Engineer: The target, a 4-vinyl reductase 4VR domain-containing protein, is: MKGSVFNALQEFVETNHGLEAWDTMLNTLDLPSQGIYTSSIKYDDSEMFSIVTYYCEALNVPASDLLRTFGEFLFSKLMPMAPSEAKKAPSLHAFLYMVDNLIHVEVKKIYADSNLPEFDYKDQSDQHLTMIYNSERKLCHLSEGLILGAAKHFGEEVSISQSKCLHEGDDACHIEVRFL

The starting minibinder is: QFSPLAFFRALAGLPPEGRRVFFYMLEFFFGVDFDDYDDEELEIVLEIMAAGDDEEEIEEARERLRELRERRQQ

Predicted structure:
Amino acid sequence: MKGSVFNALQEFVETNHGLEAWDTMLNTLDLPSQGIYTSSIKYDDSEMFSIVTYYCEALNVPASDLLRTFGEFLFSKLMPMAPSEAKKAPSLHAFLYMVDNLIHVEVKKIYADSNLPEFDYKDQSDQHLTMIYNSERKLCHLSEGLILGAAKHFGEEVSISQSKCLHEGDDACHIEVRFL
Amino acid sequence: QFSPLAFFRALAGLPPEGRRVFFYMLEFFFGVDFDDYDDEELEIVLEIMAAGDDEEEIEEARERLRELRERRQQ
Repeated sequence: MKGSVFNALQEFVETNHGLEAWDTMLNTLDLPSQGIYTSSIKYDDSEMFSIVTYYCEALNVPASDLLRTFGEFLFSKLMPMAPSEAKKAPSLHAFLYMVDNLIHVEVKKIYADSNLPEFDYKDQSDQHLTMIYNSERKLCHLSEGLILGAAKHFGEEVSISQSKCLHEGDDACHIEVRFL
Repeated sequence: QFSPLAFFRALAGLPPEGRRVFFYMLEFFFGVDFDDYDDEELEIVLEIMAAGDDEEEIEEARERLRELRERRQQ
């Protein structure tokens, strides 16, 4: 995972729980990085999971809730930097459809003969999108958080559930987004 | 309706850190991992995406990407 993600997590923790919360974590965990993350450098995913586990215990919250809240924060930091076409999206549905289309059409060009998990058909309508998350990282709740952050940005309400989930032994997460 | 070509043109006009933000969104929305790609490799990835349906351009750029990644592995 890139150091910029760890720096975003630090900002999230400090914004919501104060500067001491990050320092206390660093003094408690023996992280290989010692909490120094260069934005463009790749770090072991185990450091991210150790930090998340620490705050789940310290705050007495499930990992799913922590990751959703972090995803909402992360979206608010990423959207201002997005290209103008993304900022011009007329609705949440149009935005998520565009993001989903990038996987089905554009990312497949990179891996055409290859190594991507199969990206199957999705139910798509004006009222519902199925967004497929598949990674060994199992960070689908962060994906849910990003969708909630997008909903907040557009001032729209959604219902989010998973019909399949990697944490439940399925082969991918199927994130069902229903537009209200 | 969004145009992928217009989107990638706008993305190419951003500084490198803004282009990296796009790849983070792909990773976090879908789990598609580009962590092992550097800025030069990510520029070729964007060329492939901007090529539309031009199979010859896509394959030429994929070959350049493959060669670059092989050199970096030794």

Where do they meet?

Analyst: Binder helix 2 lies against a hydrophobic target surface including Leu78, Val99, Ile103 and Leu146. Helix 1 covers target Pro83 and Met98, the loop after helix 2 meets target Lys42 and Arg137, and helices 3 and 4 reach target Lys109. Every structure and outcome here is computed, with nothing measured in a lab.

Engineer: Each round alters the parent sequence, the best binder so far. What about E17N and Y37N?

Analyst: Glu17 grazes target Met81, and Tyr37's backbone hydrogen-bonds to target Lys2. The pair ranks lower. The model cannot place this variant reliably, so contacts offer no explanation.

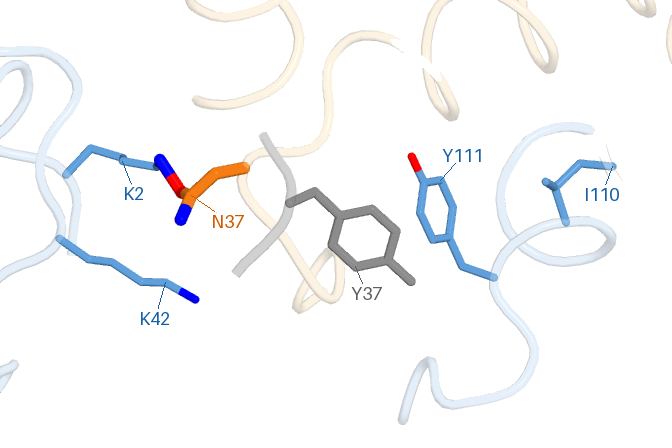
Y37N near target Lys2 and Lys42, with the old side chain gray, the new orange and target residues blue. Throughout, dashed lines are the polar contacts of just the one model drawn; the text counts only contacts that most of the models share.

Engineer: And Y24K, D35L and I58D?

Analyst: Tyr24 hydrogen-bonds to target Ser4, Asp35 pairs with target Arg137, and Ile58 touches target Lys109. Predicted binding is greatly reduced, and no dependable pose emerges. Putting charges at packing positions may contribute.

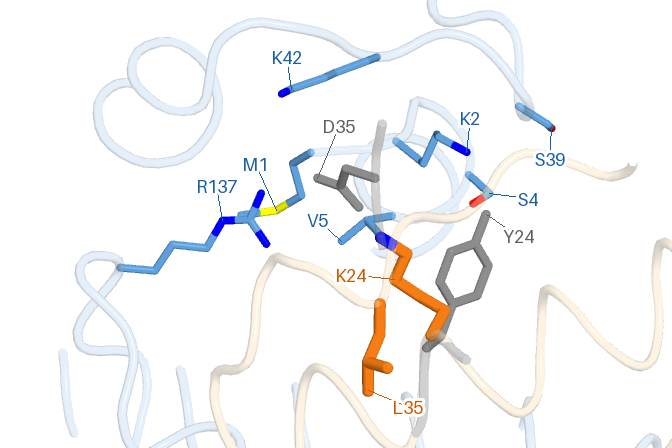
D35L and Y24K overlaid on the parent pose, near target Lys2, Ser4 and Arg137.

Engineer: What do E27I and D33H do?

Analyst: Both original residues form salt bridges with target Arg137. The change is computed to be unfavorable. Ile27 only brushes that arginine, and His33 hydrogen-bonds to target Ser135, probably a poor exchange for charge pairing.

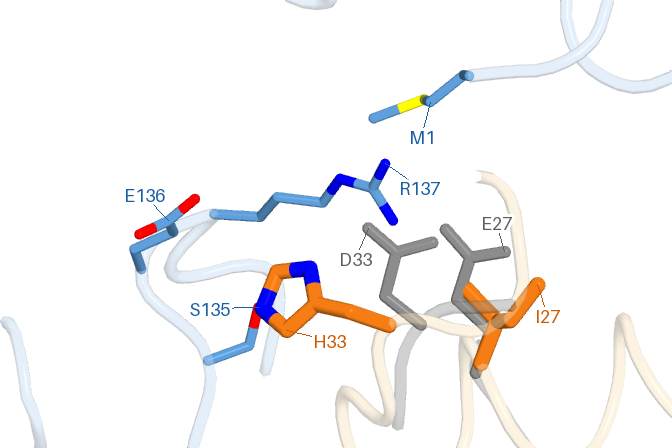
D33H and E27I beside target Ser135 and Arg137.

Engineer: How about F7Y, A10P and Y24F?

Analyst: Phe7 contacts target Pro83 and Leu102, Ala10 skims target Glu85, and Tyr24 bonds to target Ser4. This variant is predicted to bind more weakly. Tyr7 loses both those contacts, while Phe24 turns toward target Leu74 and Leu78. Proline may also strain helix 1.

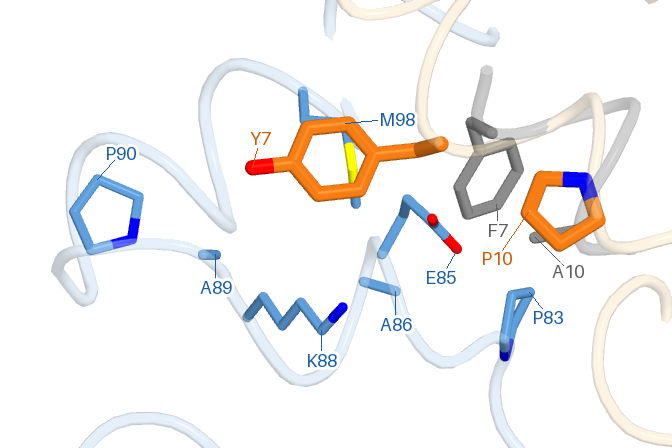
F7Y and A10P near target Pro83, Glu85 and Met98.

Engineer: And A6I, D33G and M49G?

Analyst: Ala6 touches target Glu85, Asp33 pairs with target Arg137, and Met49 rests against target Glu106 and Val107. The set ranks lower. Ile6 keeps its contact, but the glycines give up the salt bridge and most of that packing, plausibly explaining the drop.

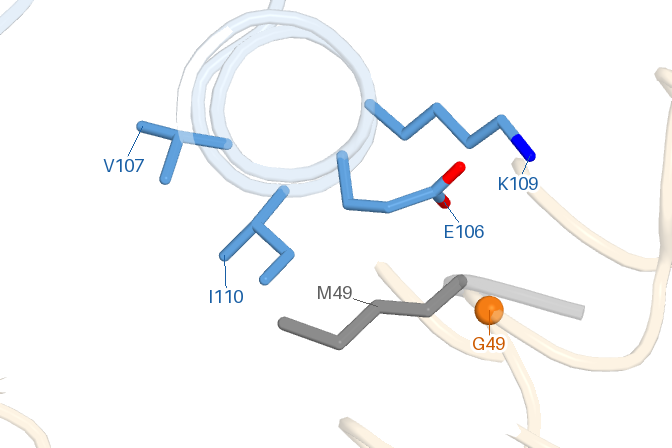
M49G beside target Glu106, Val107 and Lys109.

Engineer: What about Y24I alone?

Analyst: Tyr24 lies against target Lys2 and bonds to target Ser4. Predicted binding is improved, and Y24I enters the parent sequence. Ile24 lightly touches target Val5, Leu74 and Leu78. A compact aliphatic group may suit this patch, and the hydrogen bond appears dispensable.

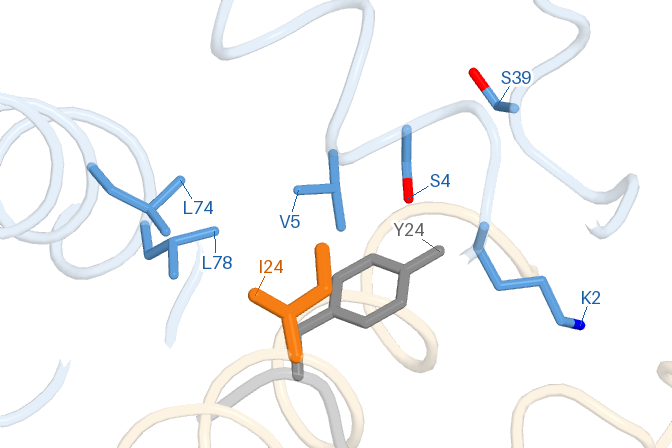
Y24I among target Ser4, Val5, Leu74 and Leu78.

Engineer: Then V32Y and D35S?

Analyst: Val32 touches target Val107, while Asp35 pairs with target Arg137 but sits near target Asp45. The pair ranks higher and is kept. Tyr32 adds target Ile103 and a hydrogen bond to target His104. Ser35 hydrogen-bonds to the arginine, perhaps holding it without repelling the aspartate.

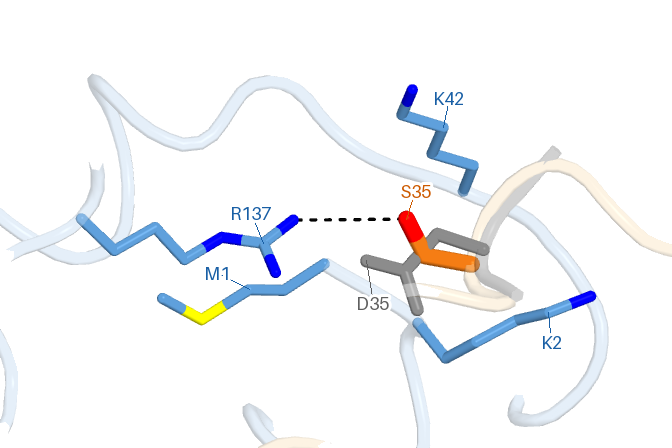
D35S near target Met1, Lys42 and Arg137.

Engineer: How do F7R, L14V, L26Q and D38Y fare?

Analyst: Phe7 covers target Pro83 and Leu26 meets target Ile103, whereas Leu14 and Asp38 make only glancing contact. By the model, this variant is far less likely to bind. Its placement is uncertain, but polar groups at hydrophobic contacts are a plausible cause.

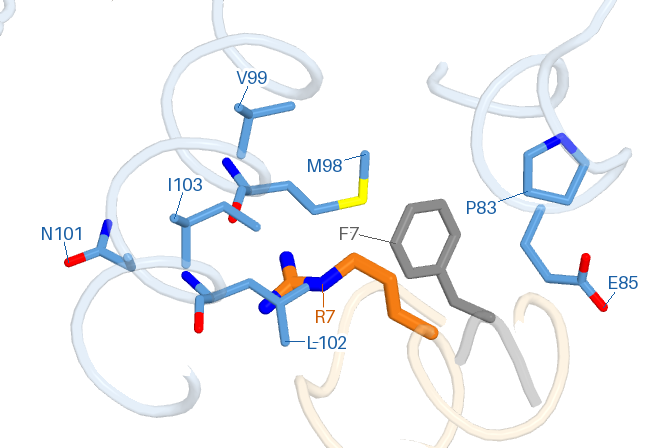
F7R overlaid on the parent pose, near target Pro83, Met98 and Leu102.

Engineer: And L5Q with F28I?

Analyst: Leu5 has no lasting partner, and Phe28 contacts target Val5, Leu139 and Leu142, among others. Predicted binding is essentially unchanged, so the parent sequence stays. Ile28 sits against target Leu142 and Leu146, suggesting that a smaller hydrophobic group can serve.

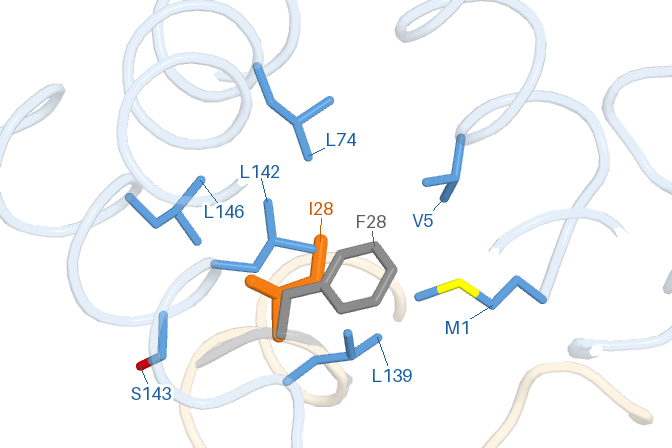
F28I among target Val5, Leu142 and Leu146.

Engineer: What of F2I, P4S, V21A and D36E?

Analyst: In order, the old residues touch target Met98, Leu102, Leu78 and Lys42. The combination is computed to be favorable and carries forward. Ile2 retains target Met98, Ser4 and Ala21 pack less, and Glu36 lacks Asp36's salt bridge. Binder Phe7 gains target Met98 and binder Ile24 settles onto target Leu78, so repacking may help.

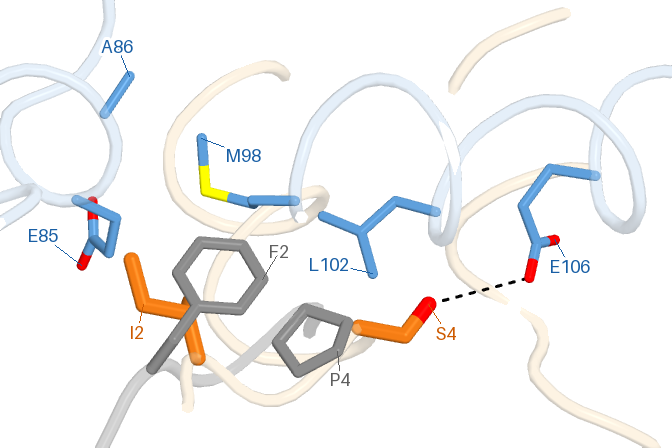
F2I and P4S near target Glu85, Met98 and Leu102.

Engineer: Next, L14I, Y32F and F34M?

Analyst: Leu14 touches target Pro83, Tyr32 bonds to target His104, and Phe34 leans on target Tyr111. Predicted binding is reduced. Ile14 keeps its contact, but Phe32 cannot make the hydrogen bond and Met34 packs loosely. Either loss could matter.

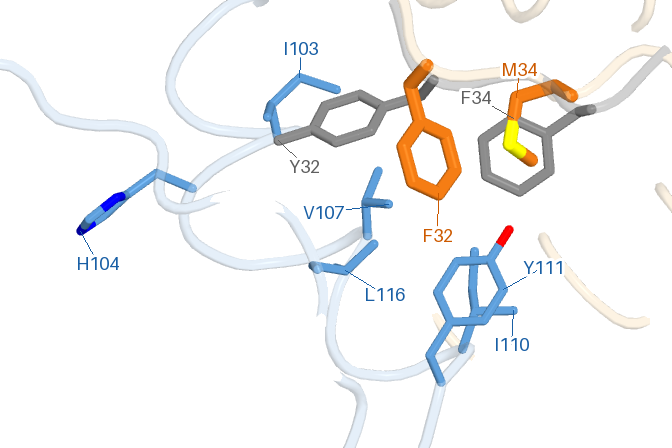
Y32F and F34M near target His104, Val107 and Tyr111.

Engineer: And I2L, L11Y, L26K and E36K?

Analyst: The originals contact target Met98, Pro83, Ile103 and Lys42, respectively. The variant ranks lower. The pose shifts, Leu2 and Lys36 disengage, and Lys26 bonds to target Val99's backbone. Burying one lysine and placing another near target Lys42 may both be costly.

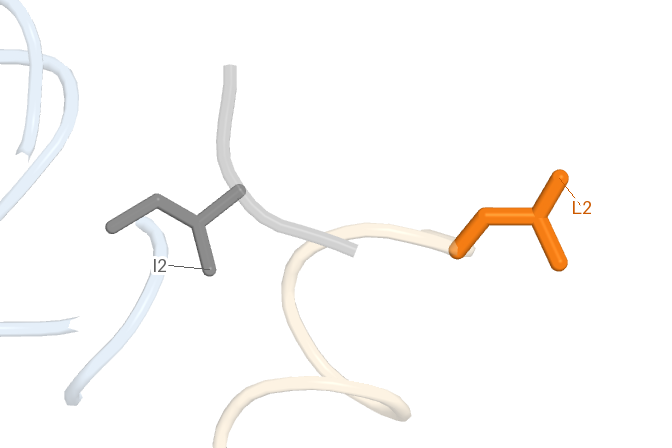
I2L, with the old binder overlaid on the new pose.

Engineer: What happens with A10M, F30Y and E36D?

Analyst: Ala10 skims target Pro83, Phe30 nestles against target Val99, Ile103 and Met131, and Glu36 touches target Lys42. The result ranks about level and is not adopted. Met10 packs more closely, Tyr30 hydrogen-bonds to target Asp100, and Asp36 forms a salt bridge. Losses elsewhere may offset these gains.

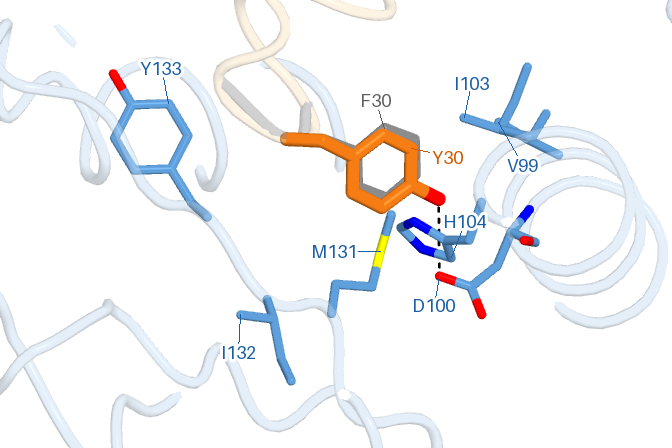
F30Y among target Val99, Asp100 and Met131.

Engineer: How about F8A, F29L and V45A?

Analyst: Phe8 touches target Glu106, Phe29 reaches target Phe75, Leu96 and Leu146, and Val45 meets target Ile110. This design is predicted to bind more tightly and becomes the parent sequence. Both alanines keep their partners, while Leu29 packs less but retains target Leu146. Binder Ser4 and Leu5 gain contacts with target Glu106, so less bulk may let helix 1 settle.

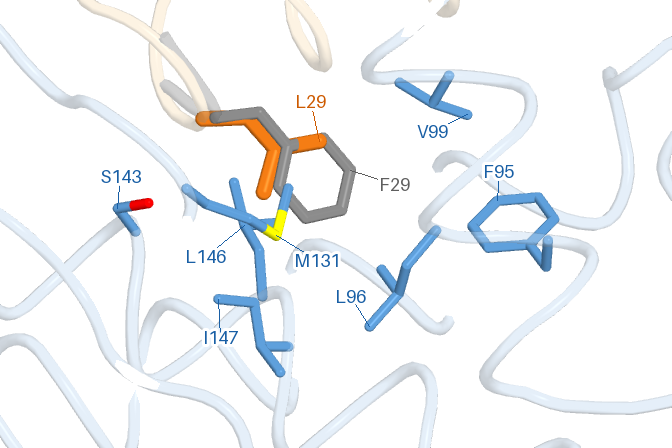
F29L near target Leu96, Ser143 and Leu146.

Engineer: And F7V with A21E?

Analyst: Phe7 spans target Pro83, Met98 and Leu102, and Ala21 touches target Met81. Predicted binding is about the same, and neither is kept. Val7 retains target Met98 and Glu21 adds target Leu78, possibly balancing the lost ring.

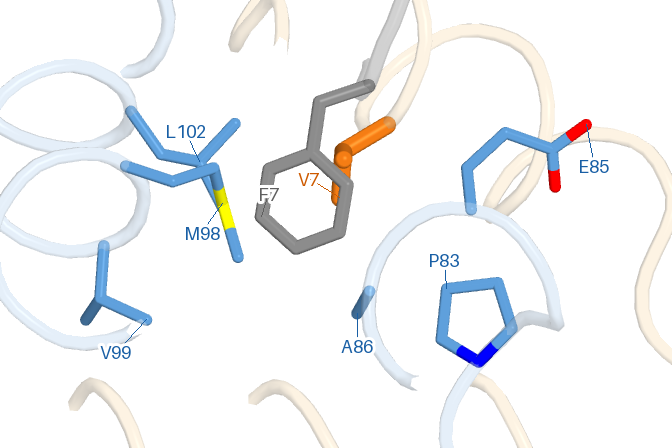
F7V near target Pro83, Ala86 and Met98.

Engineer: What about L11K, F22A and Y37E?

Analyst: Leu11 contacts target Pro83 and Leu102, Phe22 grazes target Val99, and Tyr37's backbone bonds to target Lys2. The set is computed to be strongly unfavorable, with no trustworthy pose. Removing hydrophobic groups might disrupt the interface or the binder's own core.

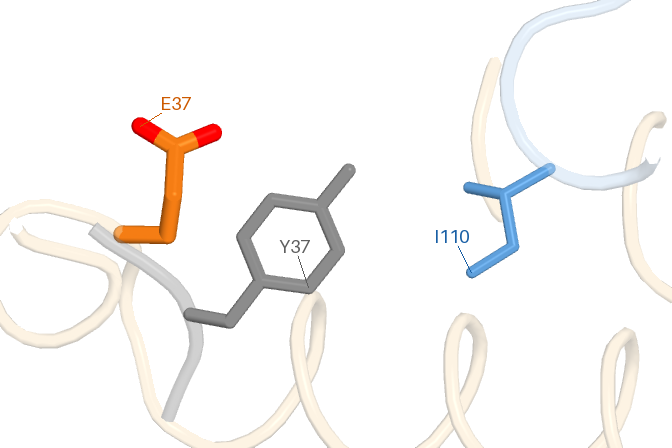
Y37E overlaid on the parent pose, near target Ile110.

Engineer: And Y37E with I58Y?

Analyst: Tyr37 makes that backbone bond, and Ile58 rests on target Lys109. This pair ranks lower. Glu37 preserves the bond, while Tyr58 hardly reaches its partner. Looser packing may be responsible, though neither substitution is isolated.

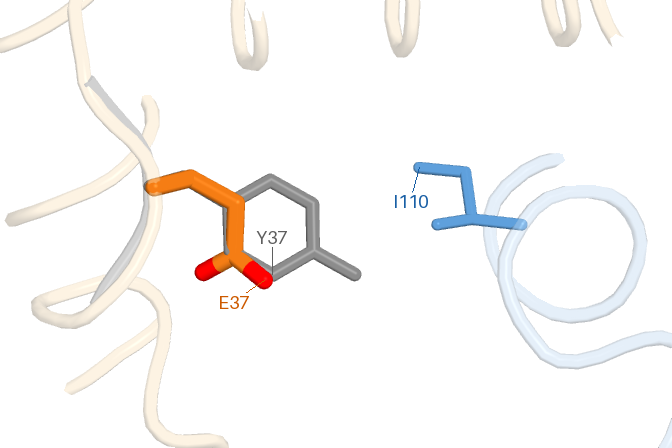
Y37E near target Ile110.

Engineer: How do S4E, E27D, F28Y and D33P fare?

Analyst: Ser4 hydrogen-bonds to target Glu106, Glu27 and Asp33 pair with target Arg137, and Phe28 contacts target Val5 and Leu142. Predicted binding is reduced. Glu4 bonds to target Asn101 instead, and Asp27 and Tyr28 keep their partners. Pro33 loses its salt bridge, one possible cause.

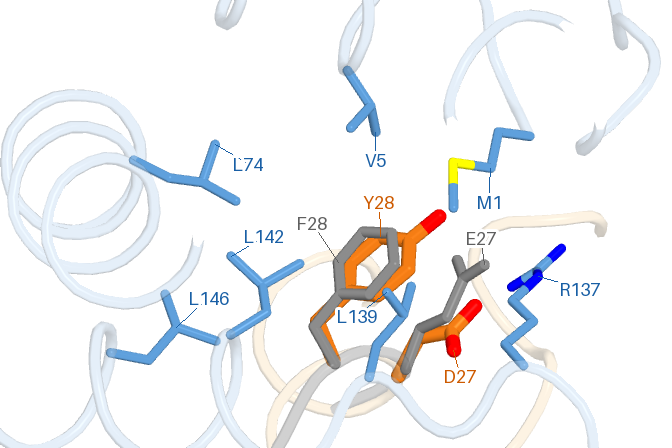
F28Y and E27D near target Val5, Arg137 and Leu142.

Engineer: Which design ranks highest overall?

Analyst: The one carrying F2I, P4S, F8A, V21A, Y24I, F29L, V32Y, D35S, D36E and V45A. It ranks far higher than the start, with a confidently predicted interface: QISSLAFARALAGLPPEGRRAFFIMLEFLFGYDFSEYDDEELEIALEIMAAGDDEEEIEEARERLRELRERRQQ

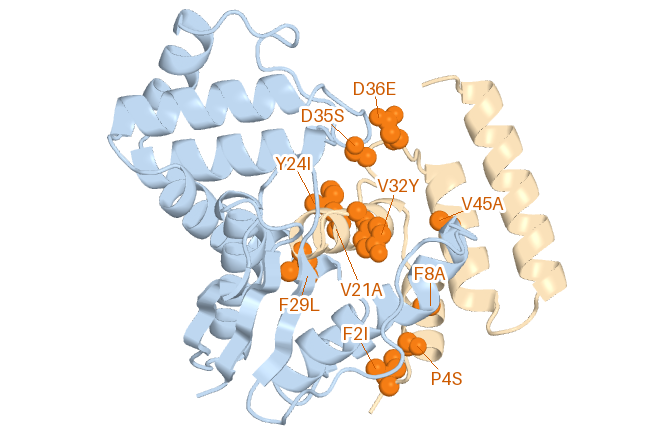
The final complex, with the target pale blue, the binder pale orange and substituted side chains as orange spheres.

Engineer: What does this target want from a binder?

Analyst: The predictions favor a hydrophobic helix 2 face, built from binder Ile24, Met25, Leu26, Phe28, Leu29 and Phe30. Binder Phe7 and Leu11 flank it at target Pro83, and binder Ile48, Met49 and Ile58 gather around target Lys109. Larger is not always preferred: isoleucine outranks tyrosine at 24, the only substitution tested alone, and smaller residues are accommodated at 7, 8, 28 and 29.

At the edge, they favor acids at binder positions 27 and 33 facing target Arg137, tyrosine at 32 and a small neutral polar residue at 35. They argue against charged or strongly polar groups at 11 and 26, glycine at 49, and replacing Asp33, Tyr37 or Ile58, although each of these warnings rests on combined substitutions.